# Substitutions in a nanobody against a bacterial transcriptional regulator

The target was a bacterial transcriptional regulator, or possibly one domain of it: MPQICYFYGITIYIQFLDHNPPHIHAVYQSFKAQYSISDAKLLRGKMPNKADQLICEWIKIRKSELTADWDLAKAGKPVYPVSPLE

The binder began as this 118-residue nanobody: QVQLQESGGGLVQAGGSLRLSCAASGTILSIYNAGWYRQAPGKEREFVATILSDGKTDYADSVKGRFTISRDNAKNTVYLQMNSLKPEDTAVYYCAVRRSTPTGELYWGQGTQVTVSS

Computed backbone of the complex, before any changes:
Amino acid sequence: MPQICYFYGITIYIQFLDHNPPHIHAVYQSFKAQYSISDAKLLRGKMPNKADQLICEWIKIRKSELTADWDLAKAGKPVYPVSPLE
Amino acid sequence: QVQLQESGGGLVQAGGSLRLSCAASGTILSIYNAGWYRQAPGKEREFVATILSDGKTDYADSVKGRFTISRDNAKNTVYLQMNSLKPEDTAVYYCAVRRSTPTGELYWGQGTQVTVSS
Repeated sequence: MPQICYFYGITIYIQFLDHNPPHIHAVYQSFKAQYSISDAKLLRGKMPNKADQLICEWIKIRKSELTADWDLAKAGKPVYPVSPLE
Repeated sequence: QVQLQESGGGLVQAGGSLRLSCAASGTILSIYNAGWYRQAPGKEREFVATILSDGKTDYADSVKGRFTISRDNAKNTVYLQMNSLKPEDTAVYYCAVRRSTPTGELYWGQGTQVTVSS
């Protein structure tokens, strides 16, 4: 699973041959969740409040880069790292 | 370990139909997400269709209503039925599969040529 970012103990992935809508996978400690790229909405899984807040903030800041990576993954092409949250 | 073999490509006149097959060996395809991609000369590879392990499908807008992806788990095979073919559908078509787990590795077939004449 391609890792595209890491910040504050949170690892972010975009996966090939995956379901819609466009989303990222986030892993923090034992928690796993999926978030929509378009509106930073939690789609599946659970995340502690602080990690959830950081993920949502990061998605909103990096939306265009994440959309580009999703389109690359959908086309079966390599994805690029995205800058972490400051 | 996982081997994919595409077949069913060829030359067809516009308006015609073809069915592509992707036979898998070295694994049980029912636990995989599968997809078809295509690449025309001088163009980037593009998504055509996907079928997830739970049966959900998605299609590129350019093929919606004309192409149908399906699978036969007993035959360990994924299909792409292509109807109402157009010259712009001319490409090498690739099958790809990924185990539906988060860490699943992506496997590609070698491709099959589809040529649609006007």

The target site consisted mostly of loops: Met1 to Gln3, Gln15 to Asn20, Arg44, Gly76 and Lys77. Strand residues Thr11 and Tyr13 and helical residues Ala73 to Ala75 completed it. Numbering runs sequentially along each chain and follows no antibody scheme.

All structures and changes in binding were computed by a model, not measured. Each mutant was built on the running best, initially the starting design, and compared with it.

## Arg98Lys and Gly104Asp

Two substitutions in the binder's CDR3 loop exchanged one basic side chain for another and added an acid. The starting design had no reliable pose, so the old residues' contacts were unknown. The mutant was predicted to bind more weakly. Its pose was also uncertain, leaving no structural explanation.

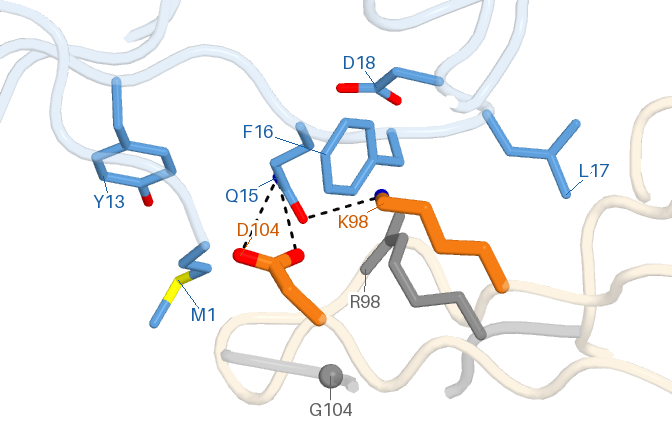
Arg98Lys and Gly104Asp, with old side chains in gray, new ones in orange, and target residues including Gln15, Phe16 and Leu17 in blue. The close-ups each come from a single predicted structure, whose polar contacts are dashed; the text follows the consensus of the predictions, so the two can differ.

## Leu52Val and Asp58Ser

In CDR2, a hydrophobic side chain was shortened and an acid became a small hydroxyl residue. Neither original had known partners. Predicted binding weakened, and without a dependable pose no cause could be assigned.

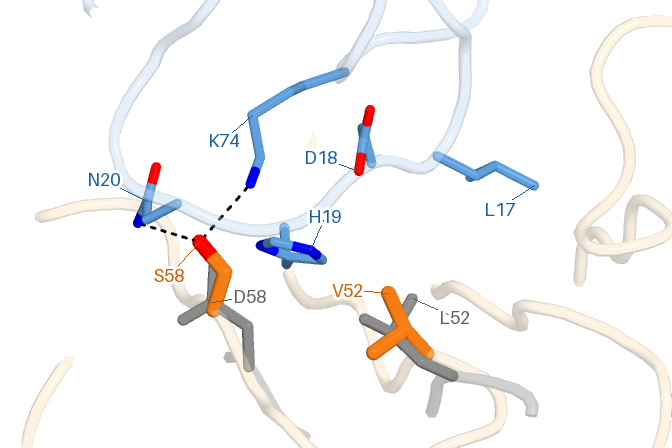
Leu52Val and Asp58Ser with target residues Leu17 to Asn20 and Lys74.

## Ile28Thr

Ile28 in CDR1, whose contacts were likewise unknown, became the smaller, more polar threonine. Predicted binding was essentially unchanged, and the substitution was not kept. Thr28 made no consistent contact with the target, which may explain why it mattered so little.

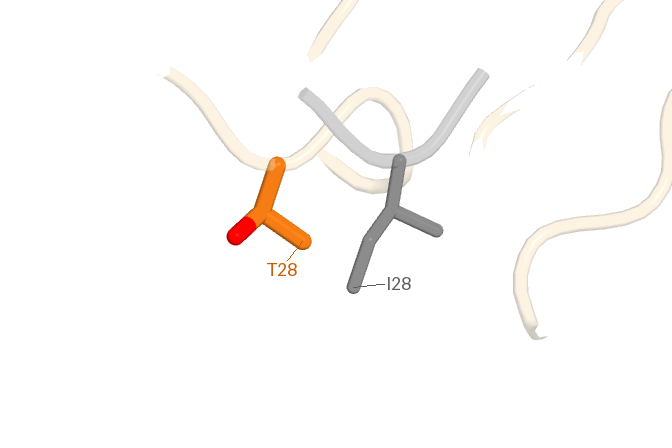
Ile28Thr, with no target residue near enough to be drawn.

## Arg98Lys and Gly104Leu

Lysine at binder position 98 was now paired with a hydrophobic replacement for Gly104, again with no established contacts to compare. This mutant was predicted to bind more weakly. It could not be placed reliably, so neither pairing with lysine had produced a defined interface.

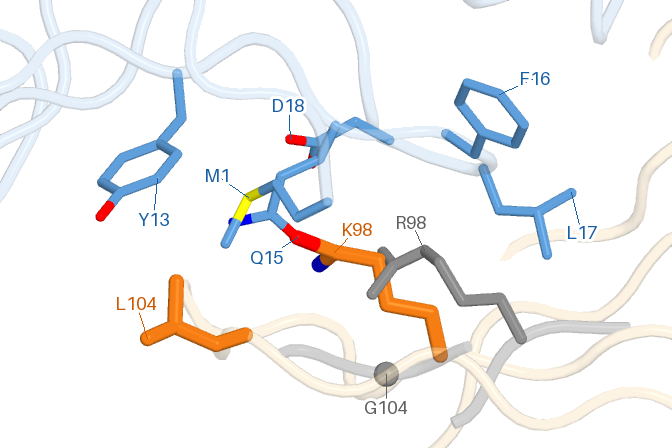
Arg98Lys and Gly104Leu with target Met1, Tyr13 and Gln15 to Asp18.

## Asp58Ser and Arg98Phe

Two charged binder residues with undetermined partners became neutral: serine in CDR2 and aromatic phenylalanine in CDR3. Binding was expected to be weaker. The pose remained too doubtful to say why.

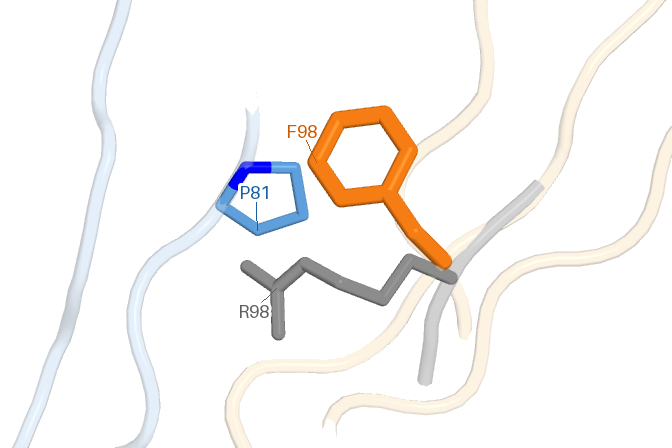
Arg98Phe near target Pro81, with the old binder laid onto the new pose.

## Asp58Gly and Pro102Leu

This pair removed the CDR2 acid and replaced a backbone-restraining proline in CDR3, neither with known contacts. The mutant was predicted to bind more weakly. No trustworthy interface emerged to explain this, and the starting design remained the running best.

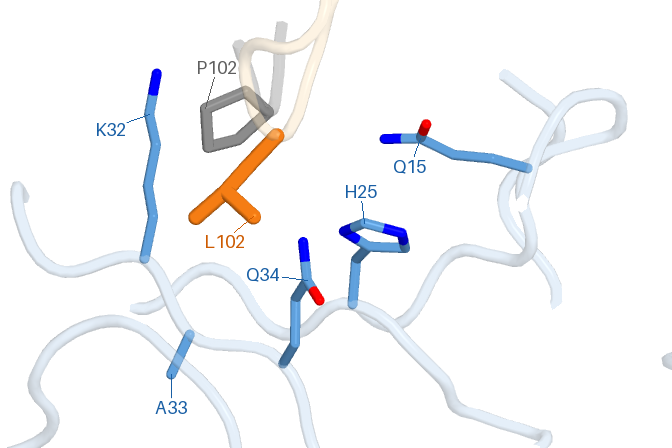
Pro102Leu with target Gln15, His25 and Lys32 to Gln34, the old binder superimposed on the new pose.

## Arg98Ser and Thr103Tyr

In CDR3, the long, charged Arg98 became a small serine, while Thr103 became a large tyrosine. Neither old residue had assignable contacts. The mutant was predicted to bind far more tightly and became the running best.

The binder now had a defined pose, in which Ser98 hydrogen-bonded to target Gln15 and Tyr103 to target Gln3. Hydroxyl groups suit glutamine, whose amide can both donate and accept hydrogen bonds. Serine may also have fitted where arginine could not, but the gain belonged to the pair, and both were carried forward.

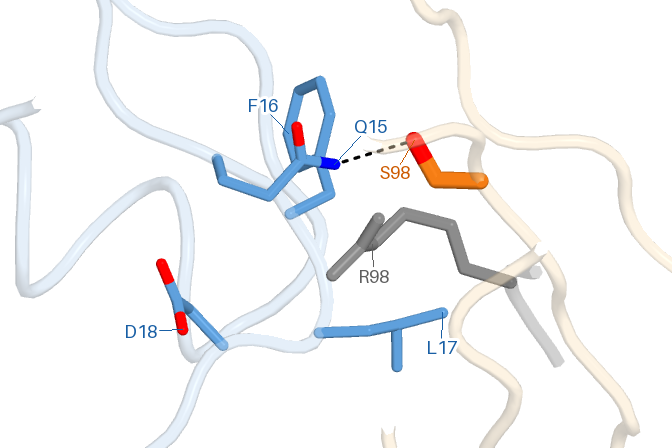
Arg98Ser with target Gln15, Phe16, Leu17 and Asp18.

## Thr101Tyr and Gly104Tyr

Two more tyrosines entered CDR3. Thr101 had hydrogen-bonded through its backbone to target Gln15, and Gly104 had grazed target Pro2 and Phe16. The mutant was predicted to bind more weakly.

Tyr101 lay against target Tyr13 and Val27, and Tyr104 against target Pro2, Gln3 and Tyr13. However, position 101 lost its hydrogen bond, while binder Pro102 lost its backbone-to-backbone bond with target Gln3 and its packing with target Thr11 and Tyr13. The rings probably made their contacts by displacing the loop.

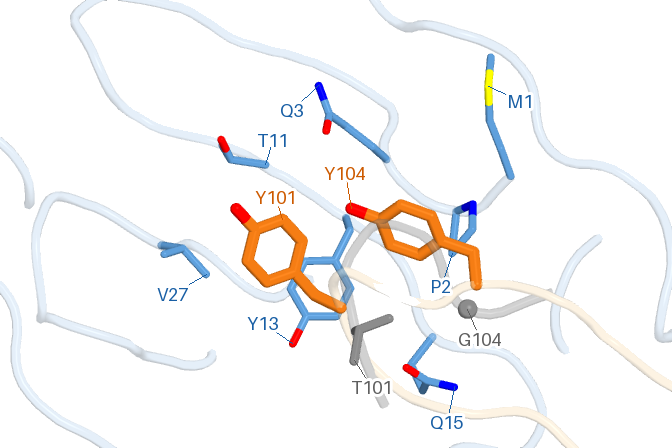
Thr101Tyr and Gly104Tyr with target residues including Pro2, Gln3, Tyr13 and Val27.

## Asp58Arg and Ala96Gly

This pair reversed a CDR2 charge and removed a CDR3 methyl group. Asp58 had formed a salt bridge with target Lys74 and hydrogen bonds to the backbone and side chain of target Asn20. Ala96 had only brushed target Leu17.

Predicted binding was far weaker, and the pose became uncertain. Putting arginine opposite a lysine, where an acid had been, was the likeliest cause, although glycine may also have loosened the base of CDR3.

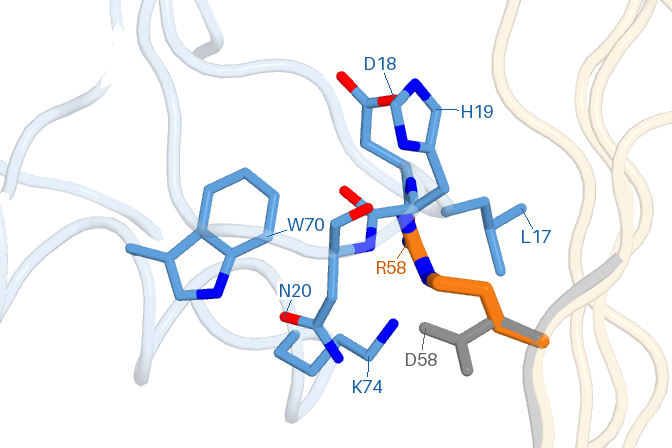
Asp58Arg laid onto the earlier design's pose, with target residues including His19, Asn20 and Lys74.

## Leu52Phe and Ser98Asp

Binder Leu52, which had rested against target Asp18 and His19, became aromatic. Ser98, a hydrogen-bond partner of target Gln15, became acidic. The mutant was predicted to bind far more weakly and had no reliable pose. The ring may have been too bulky, or the acid poorly tolerated near target Asp18, but these possibilities could not be separated.

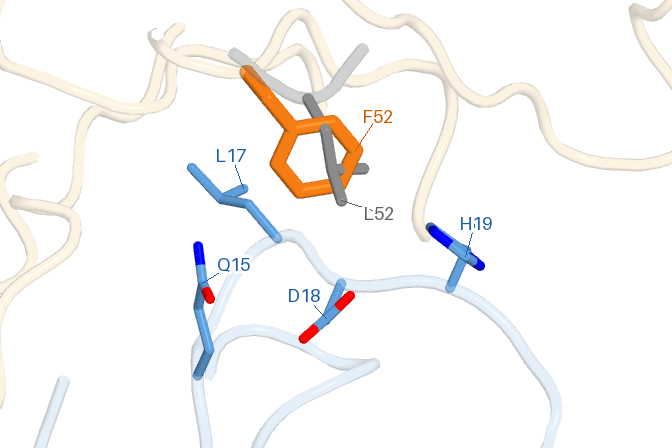
Leu52Phe with target Gln15, Leu17, Asp18 and His19.

## Thr101Gly

This substitution removed the side chain of binder Thr101, whose backbone had bonded to target Gln15. The mutant was predicted to bind more tightly and became the running best.

Gly101 kept that bond, and neighboring Pro102 gained packing against target Gln3. Glycine permits backbone angles that branched threonine disfavors, so the loop may have settled more comfortably. A substitution can thus help without adding a contact of its own.

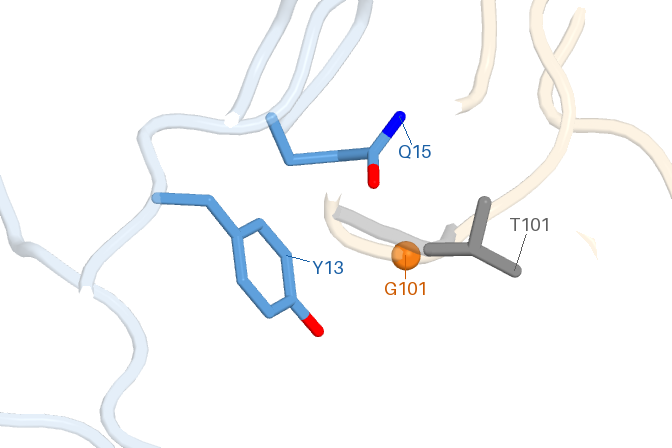
Thr101Gly with target Tyr13 and Gln15.

## Glu105Ile

Glu105 in CDR3 had made only glancing contact with target Met1 and was replaced by hydrophobic isoleucine. Predicted binding became far weaker.

Ile105 settled against target Phe16 and Leu17, and binder Ser98 also met that phenylalanine. Binder Leu106, however, lost both of those partners, and Pro102 lost its backbone bond with target Gln3. Isoleucine apparently competed for a hydrophobic patch that was already occupied, shifting the loop.

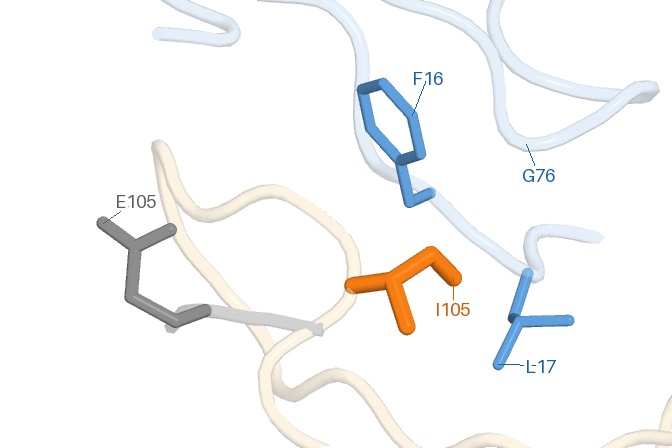
Glu105Ile with target Phe16, Leu17 and Gly76, the old binder laid onto the new pose.

## Ser100Met and Gly104Pro

Methionine and proline replaced two lightly engaged CDR3 residues: Ser100 had skimmed target Gln15, and Gly104 target Pro2 and Phe16. The mutant was predicted to bind far more weakly.

Both new residues packed against those same partners. Binder Asn33 gained a hydrogen bond to the backbone of target Phe16, binder Ser98 packed against that residue, and Tyr103 reached target Pro2. Only Pro102's packing against target Gln3 was lost, so the contacts explained the large penalty poorly. Proline may have strained the loop.

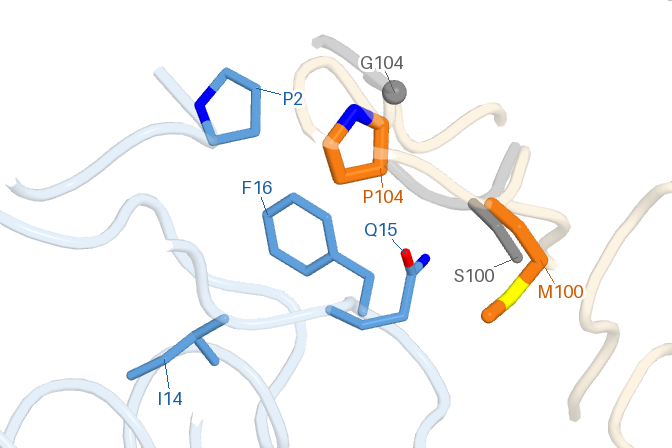
Ser100Met and Gly104Pro with target Pro2, Ile14, Gln15 and Phe16.

## Gly101Lys and Leu106Gly

One CDR3 position gained a long side chain while another lost its own. Gly101 had bonded to target Gln15, and Leu106 had covered target Phe16, Leu17 and Gly76. Binding was expected to be far weaker, and no dependable pose remained. Uncovering the hydrophobic patch and crowding position 101 could each have contributed.

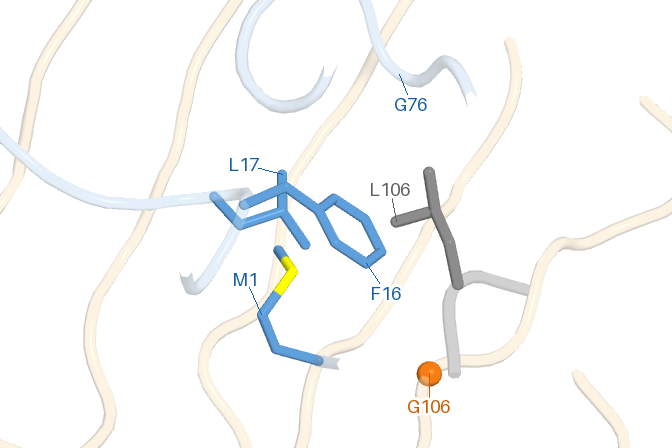
Leu106Gly with target Met1, Phe16, Leu17 and Gly76.

## Ser98His

An imidazole ring replaced the binder hydroxyl that had bonded to target Gln15. The mutant was predicted to bind more weakly. His98 pressed against target Pro2, Gln15 and Phe16 but lacked the hydrogen bond, suggesting that broader contact did not compensate for losing a compact polar fit.

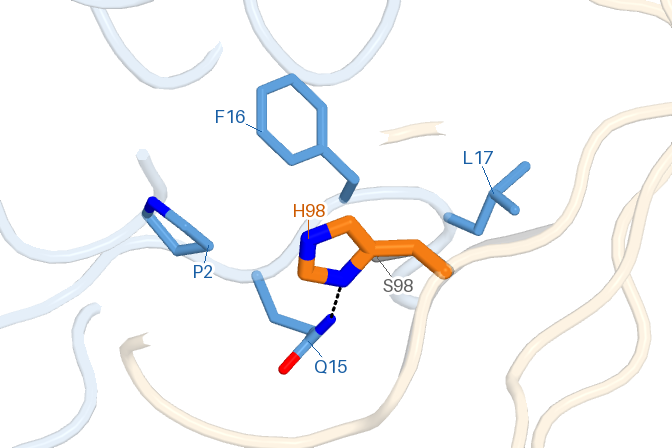
Ser98His with target Pro2, Gln15, Phe16 and Leu17.

## Arg99Lys and Gly101Arg

Binder Arg99 and Gly101 had both bonded to target Gln15 through their backbones. With lysine and arginine in their places, the mutant was predicted to bind far more weakly.

Lys99 kept its bond, whereas Arg101 merely grazed target Lys32. Binder Pro102 lost its backbone bond with target Gln3 and its packing against target Gln3 and Tyr13. Binder Tyr103 gained packing with target Tyr13 and Gln15, and Asn33 bonded to the backbone of target Phe16. This rearrangement pointed toward position 101, without isolating it.

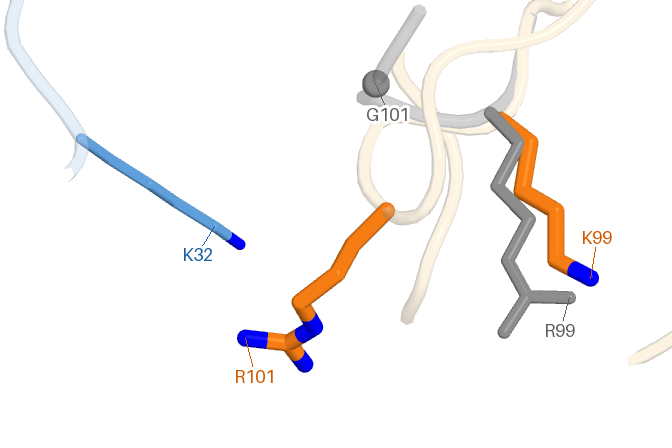
Arg99Lys and Gly101Arg with target Lys32, the old binder superimposed on the new pose.

## Gly101Met

Binder Gly101, with its backbone bond to target Gln15, was now changed alone to uncharged methionine. Predicted binding weakened.

Met101 gave up that bond and lay against target Lys32. Binder Pro102, Tyr103 and Asn33 showed the same losses and gains as in the preceding mutant. A long side chain at 101 therefore seemed sufficient to rearrange the loop, even without a charge.

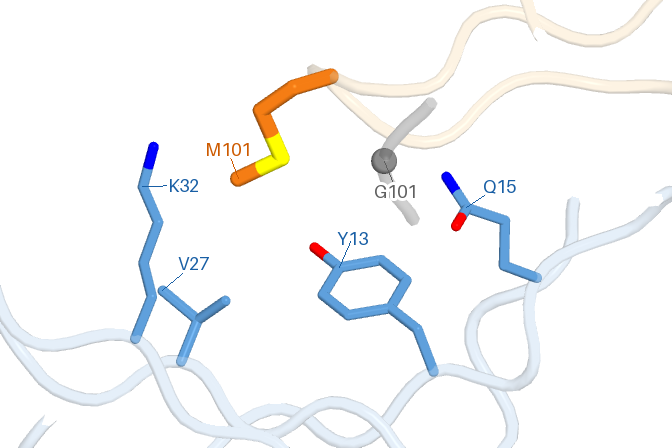
Gly101Met with target Tyr13, Gln15, Val27 and Lys32.

## Tyr103Met

Binder Tyr103 had rested on target Met1 and hydrogen-bonded to target Gln3. With methionine there, the mutant was predicted to bind about as tightly, and the running best kept tyrosine. Met103 preserved the packing without the hydrogen bond, suggesting that this particular bond was dispensable.

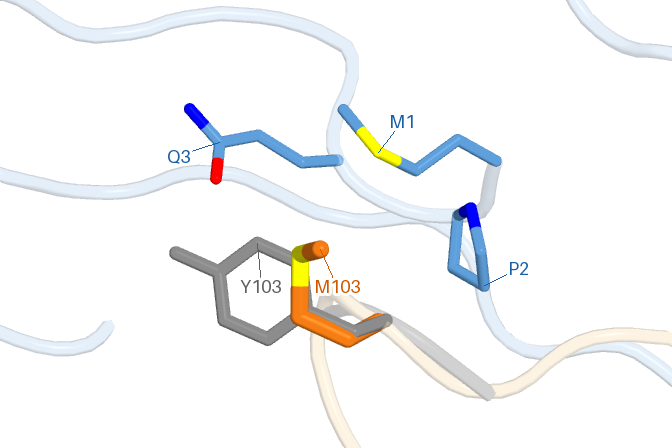
Tyr103Met with target Met1, Pro2 and Gln3.

## Ser98Lys

Binder Ser98, bonded to target Gln15, became a long, positively charged lysine. The mutant was predicted to bind far more weakly.

Lys98 retained a hydrogen bond to that glutamine and added packing with target Pro2 and Phe16. Yet binder Arg99 lost its backbone bond to target Gln15, and Pro102 its packing against target Gln3. As with histidine, extra bulk probably fitted poorly, and partly burying a charge may have added to the cost.

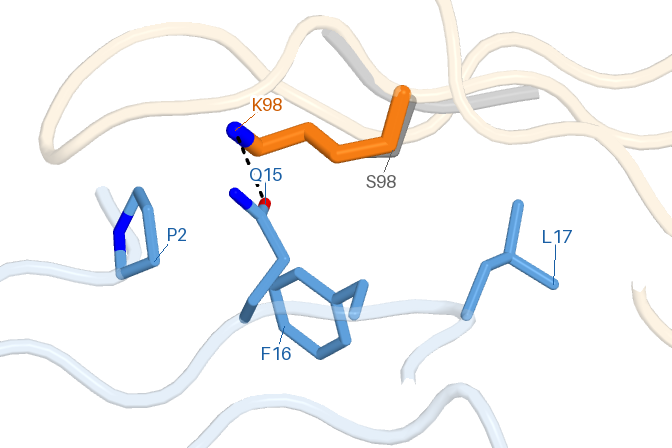
Ser98Lys with target Pro2, Gln15, Phe16 and Leu17.

## The design with Arg98Ser, Thr101Gly and Thr103Tyr

The overall best design carried these three substitutions and was predicted to bind far more tightly than the start, with a confidently modelled interface.

Its sequence was: QVQLQESGGGLVQAGGSLRLSCAASGTILSIYNAGWYRQAPGKEREFVATILSDGKTDYADSVKGRFTISRDNAKNTVYLQMNSLKPEDTAVYYCAVSRSGPYGELYWGQGTQVTVSS

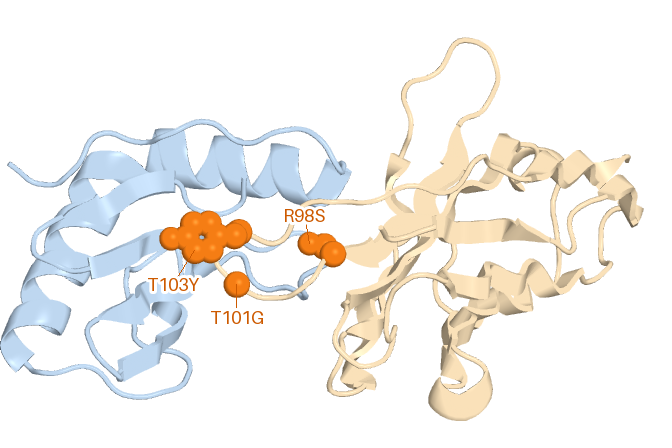
The whole final complex, with the target pale blue, the binder pale orange and side chains that differ from the start as orange spheres.

## What this target wanted from a binder

The predictions favored a CDR3 that brought its backbone close to the target. Small, polar Ser98 and the backbones of Arg99 and Gly101 engaged target Gln15. Binder Pro102 bonded to the backbone of target Gln3 and packed against target Gln3, Thr11 and Tyr13. At binder position 103, either tyrosine or methionine served to cover target Met1, while hydrophobic Leu106 covered target Phe16, Leu17 and Gly76.

In CDR2, the predictions favored keeping acidic Asp58 opposite target Asn20 and Lys74, and aliphatic Leu52 against target Asp18 and His19, though these positions, like 106, were changed only in pairs. Untested contacts extended the interface. Binder Asn33 and Thr50 bonded to the backbone of target Leu17, framework Tyr37, Phe47 and Trp108 covered target Lys74 to Gly76, and binder Glu44 formed a salt bridge with target Lys77.

The predictions disfavored large side chains at binder positions 98 and 101 and isoleucine at 105. Every pair that replaced Gly104 or Asp58 also fared worse. Added packing repeatedly accompanied weaker predicted binding when it disturbed Pro102, so preserving the loop's fit appeared to matter more than enlarging its contact surface.